The target is an arrestin-like N-terminal domain-containing protein from unclassified Planctomycetota.

Target sequence: MAKLGIELNGNKTVFAPGEPVEGRIEWHLDANPTALELSLLWYTSGKGTRDVGLCGTHRVEHPGSFGSDNFRFTLPPGPYSFSGRLISLIWTLELTSTPGDETVRQEIVLSPTGKEITLPAISPMPSGQDEPS

Starting nanobody: EVQLQESGGGLVQAGGSLRLSCAASGSIKGFLRVGWYRQAPGKQREVVAVIKLGGSTSYVDSVKGRFTISRDNAKNTVYLQMNSLKPEDTAVYYCNVRLIGRPYRREWGKGTLVTVSS

Predicted starting complex, target first:
């Protein structure tokens, strides 16, 4: 019963540029992995070609079958998170074990103000009311 | 959807070299992890080599120093260079990719046979 976990300090999930993303990873695995790797990355989701940026990596060599470790990343100036109907830009932390296939993810938001940005929806259908913001 | 096509297998004498290729039908920028696996007759499939998005690699001990995994994003291709081949390396070799997204996706190639004669 393998388990991986990511725990953000203060359960903070929304960040401004330059803010630290700090927390703790924890693991309880059935066997000793060679390594654990926590990656901070962004990707686009939606129509068209997926784009990805890797922004930081925290690696624990020979971690044993259980434990925890602290991490700290500094967020770059961009790109900013956004949610659109056709495409979204999503920041995530991803923790993986090697050689196994165990993985866990924690999404975060990078925005200019430290608050989430939502793009206006495109509403092709309903006769109902379009909502102003 | 990404399709994977492996090539480069064949018959080689011990001590020889082969280069396997895994060509993707689209961009490999979103490949978080690409692995080469192998399955010998009567054995379970085992991991051989892995390369991650950031370029870090890992290898099973029996191939360290002899095999090198690499990726070429411009050609949308992942390679396994196999040197100093031994009869124990005889197997069907598969590539496998893990794609970032919601949901998490994995794709396997169909495999390519490598036979190493003594």
């Amino acid at each position: 019963m393998a388990k991986l976990g990511i725990e953000l300090n203060g359960n903070k999930t929304v960040f401004a540029p330059g803010e630290p993303v700090e927390g703790r990873i924890e693991w309880h695995l059935d066997a000793n992995p060679t390594a654990l790797e926590l990656s901070l990355l962004w990707y686009t989701s939606g129509k068209g070609t997926r784009d990805v940026g890797l922004c930081g990596t925290h690696r624990v060599e020979h971690p044993g079958s259980f434990g925890s470790d602290n991490f700290r990343f500094t967020l770059p100036p961009g790109p900013y998170s956004f949610s659109g109907r056709l495409i979204s830009l999503i920041w995530t932390l991803e923790l993986t074990s090697t050689p196994g296939d165990e993985t866990v993810r924690q999404e975060i938001v990078l925005s200019p103000t430290g608050k989430e940005i939502t793009l206006p929806a495109i509403s092709p259908m309903p006769s109902g009311q379009d909502e102003p913001s | 959807e990404v399709q994977l096509q492996e090539s480069g297998g064949g018959l080689v004498q011990a001590g020889g070299s082969l280069r396997l290729s895994c060509a993707a039908s689209g961009s490999i920028k979103g490949f978080l992890r690409v692995g080469w696996y192998r399955q010998a007759p009567g054995k379970q499939r085992e991991v051989v080599a892995v390369i991650k998005l950031g370029g870090s690699t890992s290898y099973v001990d029996s191939v360290k120093g002899r095999f090198t995994i690499s990726r070429d994003n411009a050609k949308n291709t992942v390679y396994l260079q196999m040197n100093s081949l031994k009869p124990e390396d005889t197997a069907v070799y598969y590539c496998n990719v893990r794609l970032i997204g919601r949901p998490y996706r994995r794709e396997w190639g169909k495999g390519t046979l490598v036979t190493v004669s003594s």

All structures and outcomes here were computed, not measured in experiments.

Round 1 tried R102->L in the binder's CDR3; relative to the starting design, predicted binding deteriorated. The arginine had lain against target I90 and formed a salt bridge with target E107. Leucine lost both contacts and leaned on target R50 instead, apparently a poor exchange for a long, positively charged side chain.

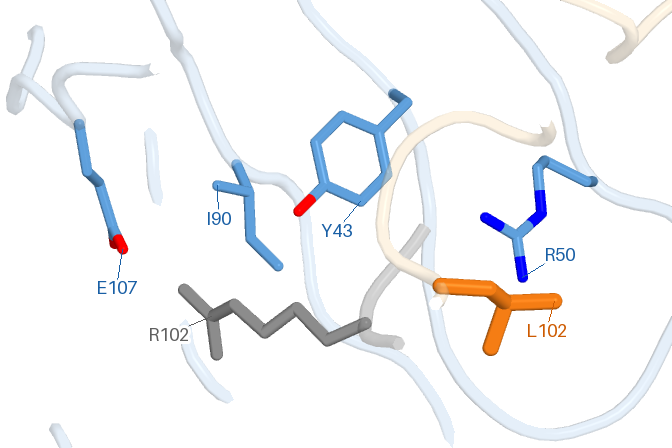
R102->L, with the old side chain in gray, the new one in orange, and target Y43, R50, I90 and E107 in blue. Throughout, dashed lines are the polar contacts of just the one model drawn; the text goes by what most predictions agree on, which may be fewer bonds.

In round 2, the R102->K variant was a weaker predicted binder than the working design, still the starting sequence. Lysine kept the charge but made no lasting contact with the target. This suggested that arginine's reach and broad guanidinium group mattered too.

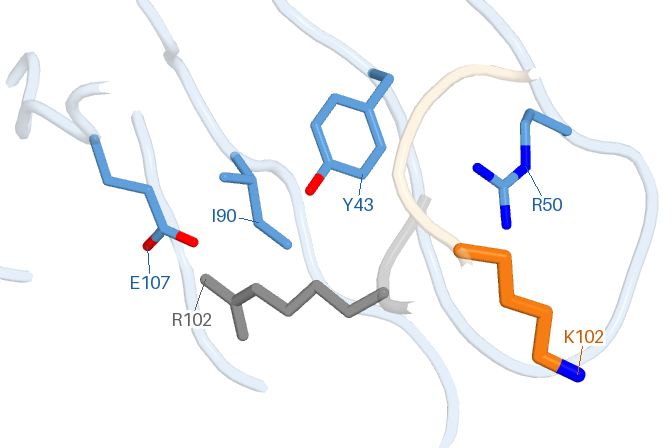
R102->K beside target Y43, R50, I90 and E107.

Round 3 made the CDR2 replacement L53->Y, which was predicted to render the binder less potent. Leucine had made a hydrophobic contact with target L54. A larger, more polar ring may have fitted poorly there, but the variant could not be placed reliably on the target.

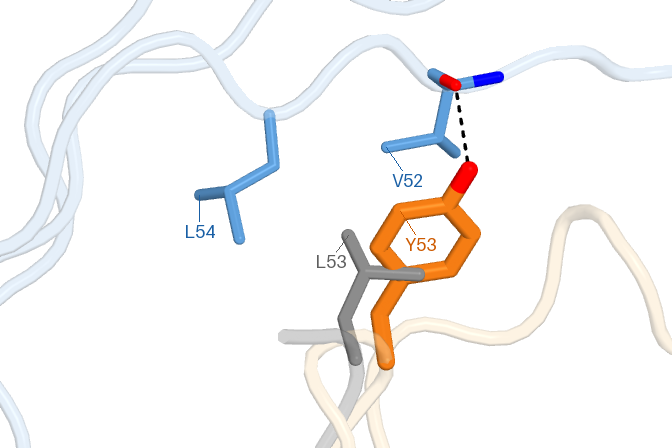
L53->Y near target V52 and L54.

With S56->M/G101->N in round 4, the binder was expected to bind far less avidly. S56 in CDR2 had only grazed target E37 and R59, while the backbone of G101 in CDR3 had hydrogen-bonded to target R105. No dependable binding arrangement emerged. The loop may have needed glycine's flexibility, though either replacement could have caused the loss.

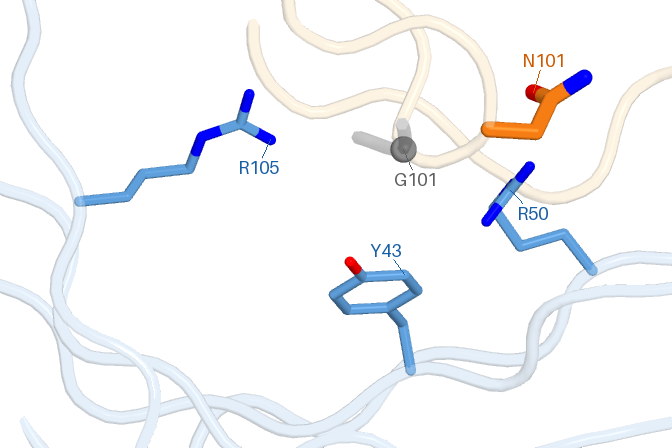
G101->N, laid onto the earlier design's pose, with target Y43, R50 and R105.

Round 5 tried K29->V/I100->W; predicted binding deteriorated sharply. K29 in CDR1 had formed a salt bridge with target D51. I100 in CDR3 had nestled against target L41, Y43 and R50, with a backbone hydrogen bond to that arginine. The variant's placement was uncertain, and lost charge, added bulk or both might have been responsible.

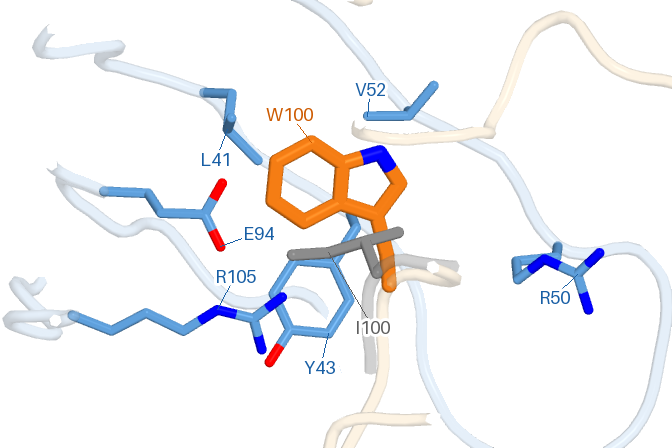
I100->W among target L41, Y43, R50 and V52.

In round 6, the R102->Y variant, set against the working design, was a weaker predicted binder. Its contacts could not be assigned with confidence. Like leucine, tyrosine offered no positive charge to target E107, and the result again pointed to a preference for arginine.

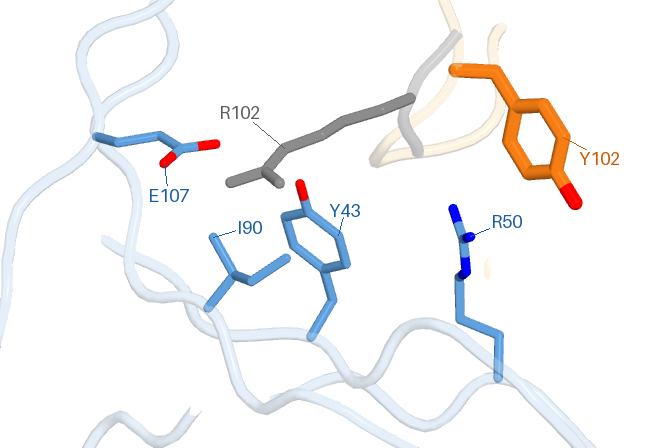
R102->Y beside target Y43, R50, I90 and E107.

Round 7 introduced Y104->S in CDR3, which was predicted to render the binder more potent. Tyrosine had rested on target T103 and R105, whereas serine merely brushed the latter. Binder R33 gained packing against target D101 and lost a hydrogen bond to the backbone of target G100. Removing the ring perhaps let the neighboring loops settle more comfortably. This variant became the working design.

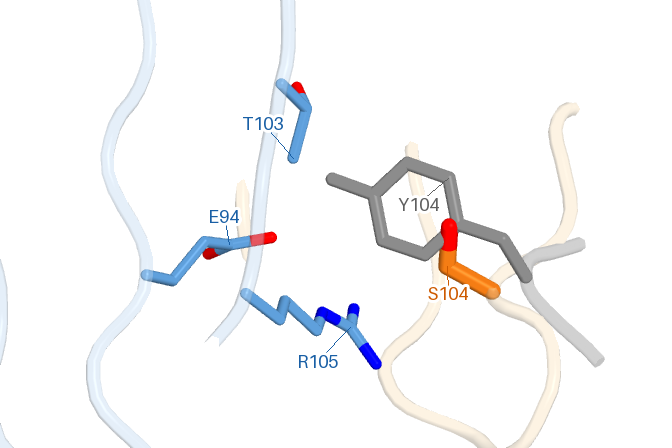
Y104->S near target E94, T103 and R105.

With R106->G in round 8, the binder was expected to bind much less avidly. This CDR3 arginine had held target D101 through both a salt bridge and a hydrogen bond to its backbone. Glycine could supply neither side-chain interaction and may also have loosened the loop, though no trustworthy model of the complex resulted.

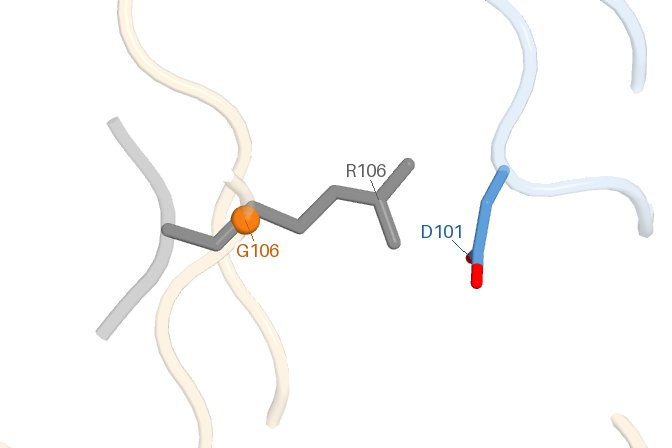
R106->G beside target D101.

Round 9 tried L99->Y in CDR3; relative to the working design, predicted binding improved. Neither side chain touched the target consistently, and binder I100 lost its packing against target L41, so the contacts did not explain the gain. The replacement was carried forward alongside Y104->S.

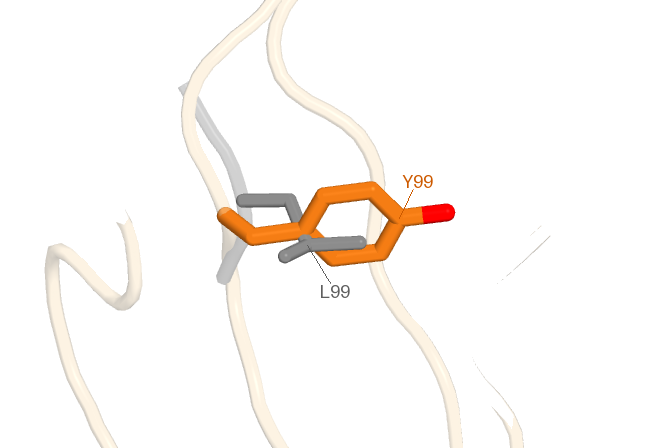
L99->Y, with no target residue close enough to be drawn.

In round 10, the L32->A variant was a far weaker predicted binder than the working design. This CDR1 leucine had lightly touched target L41, E94 and R105, and alanine grazed only E94. The binder shifted, and its R102 came away from target I90. Leucine's bulk may have helped seat the loops despite its faint contacts.

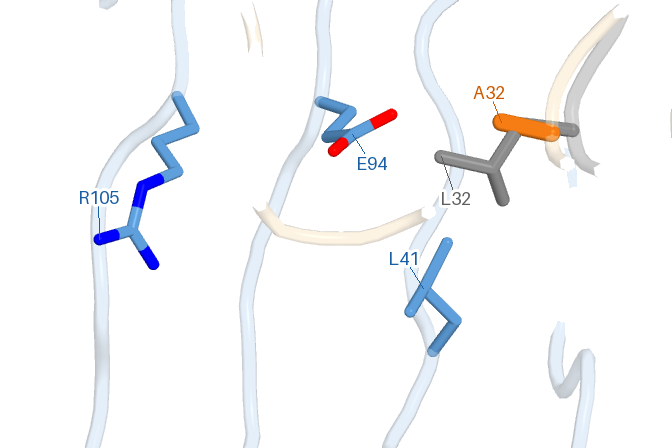
L32->A near target L41, E94 and R105.

Round 11 introduced S56->P, which was predicted to render the binder much less potent. In the working design, serine had hydrogen-bonded to target R59, while proline found no stable partner. The binder moved, losing hydrogen bonds from its R33 to the backbone of target P99 and from its K52 to target T96. Proline's rigid backbone plausibly distorted CDR2.

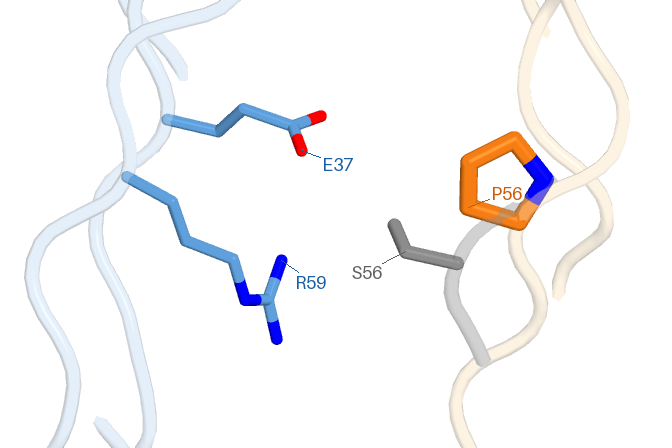
S56->P beside target E37 and R59.

With R33->I in round 12, the binder was expected to bind far less avidly. The CDR1 arginine had gripped a target loop, hydrogen-bonding to the backbone of P99 while lying against D101 and pairing with its charge. Isoleucine only rested on target T96. A short hydrocarbon seemed unable to satisfy that loop's polar groups.

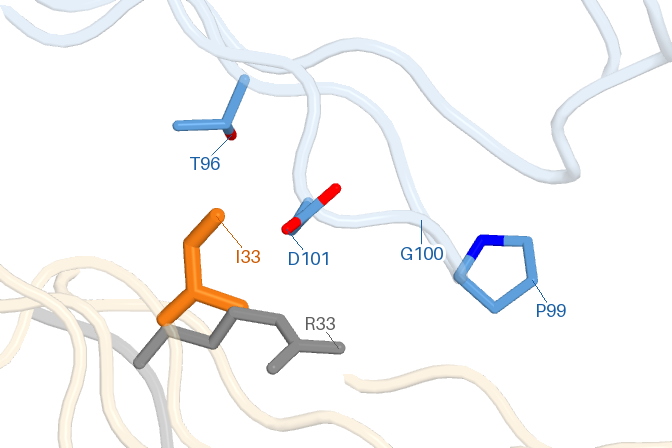
R33->I with target T96, P99, G100 and D101.

Round 13 tried K52->Y in CDR2; predicted binding deteriorated. Lysine had formed a salt bridge with target E37 and a hydrogen bond with target T96. Tyrosine instead lay against E37 and hydrogen-bonded to target T98, while binder R98 lost its salt bridge to target E94. Accommodating the bulky ring may have cost more than its new contacts returned.

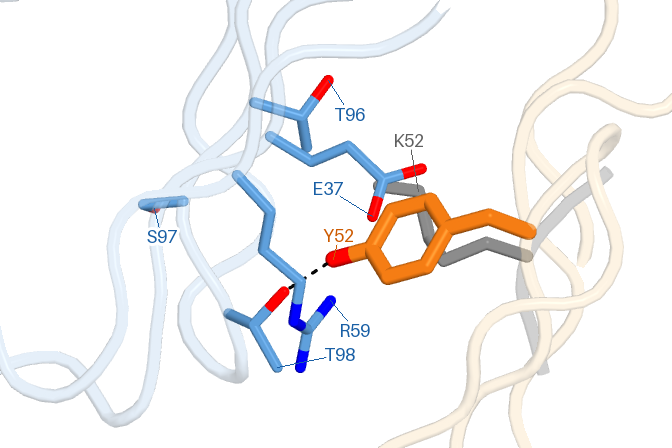
K52->Y among target E37, R59, T96 and T98.

Round 14 returned to R102->K, and the variant, set against the updated working design, was a far weaker predicted binder. Arginine had pressed against target Y43 and I90 and paired with target E107, but lysine only skimmed them. Again, charge alone appeared insufficient.

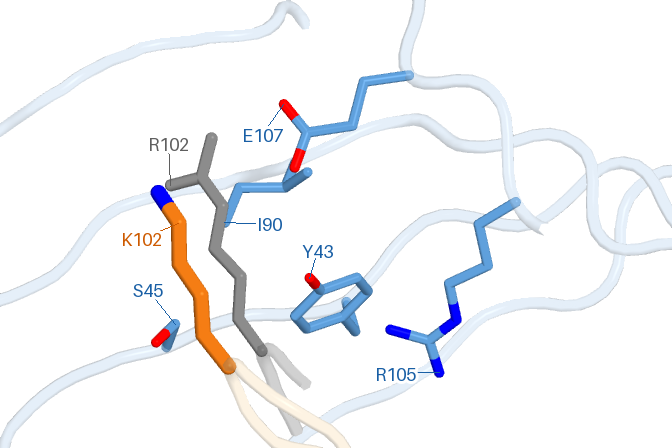
R102->K with target Y43, S45, I90, R105 and E107.

Round 15 combined S104->D/R106->S in CDR3, a pair predicted to render the binder less potent. Aspartate turned a glancing contact with target R105 into a salt bridge, but serine at binder position 106 gave up the hold on target D101, and the binder shifted. Given round 8, losing the arginine was the likelier cause, although the aspartate was never tested alone.

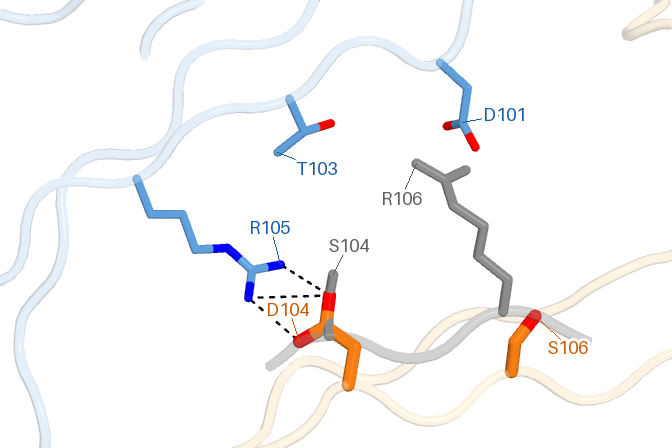
S104->D/R106->S near target D101, T103 and R105.

With R98->T in round 16, the binder was expected to bind much less avidly. This CDR3 arginine had bridged target E94 and D101, despite lying near the like charge of target R105. Threonine made no persistent contact, the binder moved, and its R33 left target P99 and D101 for E94. The small side chain may have left this region unsupported.

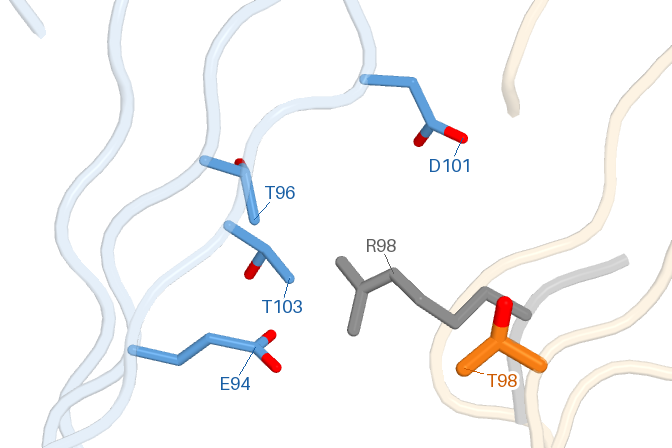
R98->T among target E94, T96, D101 and T103.

Round 17 tried K52->L/G54->S in CDR2; predicted binding improved. Leucine traded lysine's salt bridge and hydrogen bond for packing against target E37, T96 and T98. Where glycine had grazed target L54, serine hydrogen-bonded to target E37. Binder V50 also gained contact with target P99, and binder R33 and S58 gained hydrogen bonds to target G100 and T98, respectively. Leucine may have suited the threonines' methyl groups while serine gave the glutamate a polar partner, but their contributions were not separated. Both entered the working design.

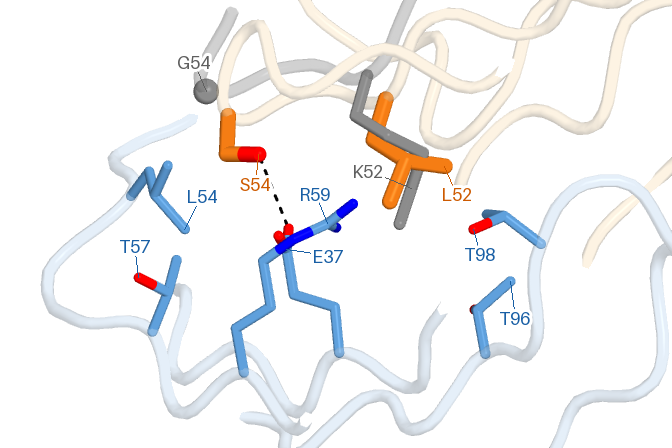
K52->L/G54->S with target E37, L54, T96 and T98.

In round 18, the R98->L/R105->S variant was predicted to be a roughly equivalent binder. Leucine kept arginine's packing against target T103 but lost the salt bridges to target E94 and D101 and the hydrogen bond to target T96. Binder R33 also lost its salt bridge to D101. Binder position 105, in CDR3, had no lasting contact before or after. Compared with threonine, leucine perhaps supplied enough bulk at position 98, though the second replacement clouded that inference. The pair was not kept.

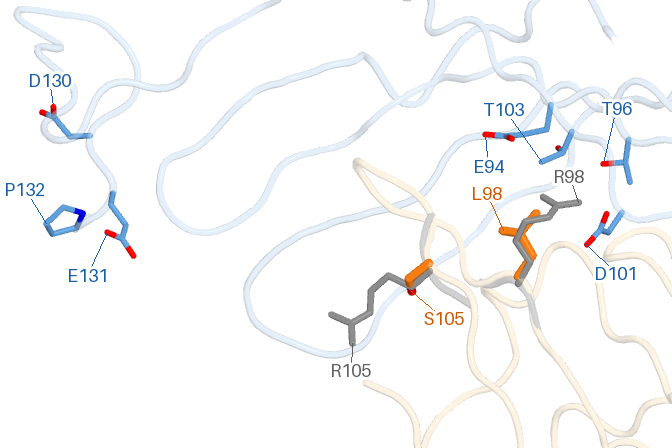
R98->L/R105->S with target E94, T96, D101 and T103.

The best design overall came from round 17. It carried K52->L/G54->S/L99->Y/Y104->S, had a confidently modelled interface, and was predicted to bind far better than the starting nanobody.

Final sequence: EVQLQESGGGLVQAGGSLRLSCAASGSIKGFLRVGWYRQAPGKQREVVAVILLSGSTSYVDSVKGRFTISRDNAKNTVYLQMNSLKPEDTAVYYCNVRYIGRPSRREWGKGTLVTVSS

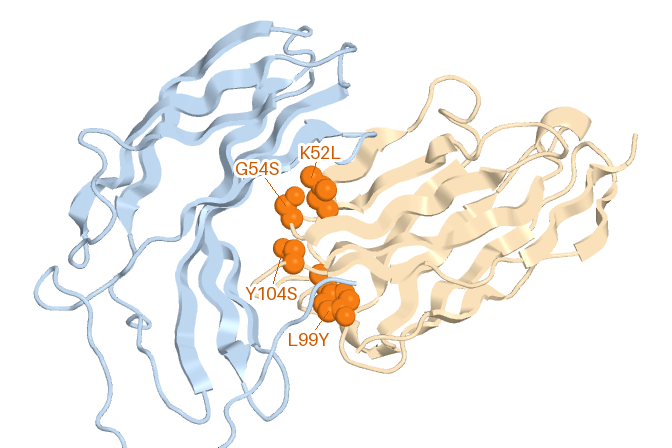
The whole final complex, with the target pale blue, the binder pale orange, and the side chains of K52->L/G54->S/L99->Y/Y104->S as orange spheres.

Against this target, the predictions favored binder arginines facing acidic residues: R33 and R106 at the target loop containing D101, and R102 between target I90 and E107, where even lysine fell short. Binder position 98 seemed to need a sizeable side chain, though perhaps not a charged one. Aliphatic residues were favored at binder L32, near target E94, and binder L53, against target L54. Binder I100 and G101 supplied backbone hydrogen bonds to target R50 and R105, but were varied only alongside other positions.

The predictions also favored binder L52 together with S54 over target E37, T96 and T98, a small serine at binder position 104, and, for unclear reasons, tyrosine at 99. They argued against proline at binder position 56, tyrosine at 52, 53 or 102, and cutting L32 down to alanine or shortening the arginines at 33, 102 and 106.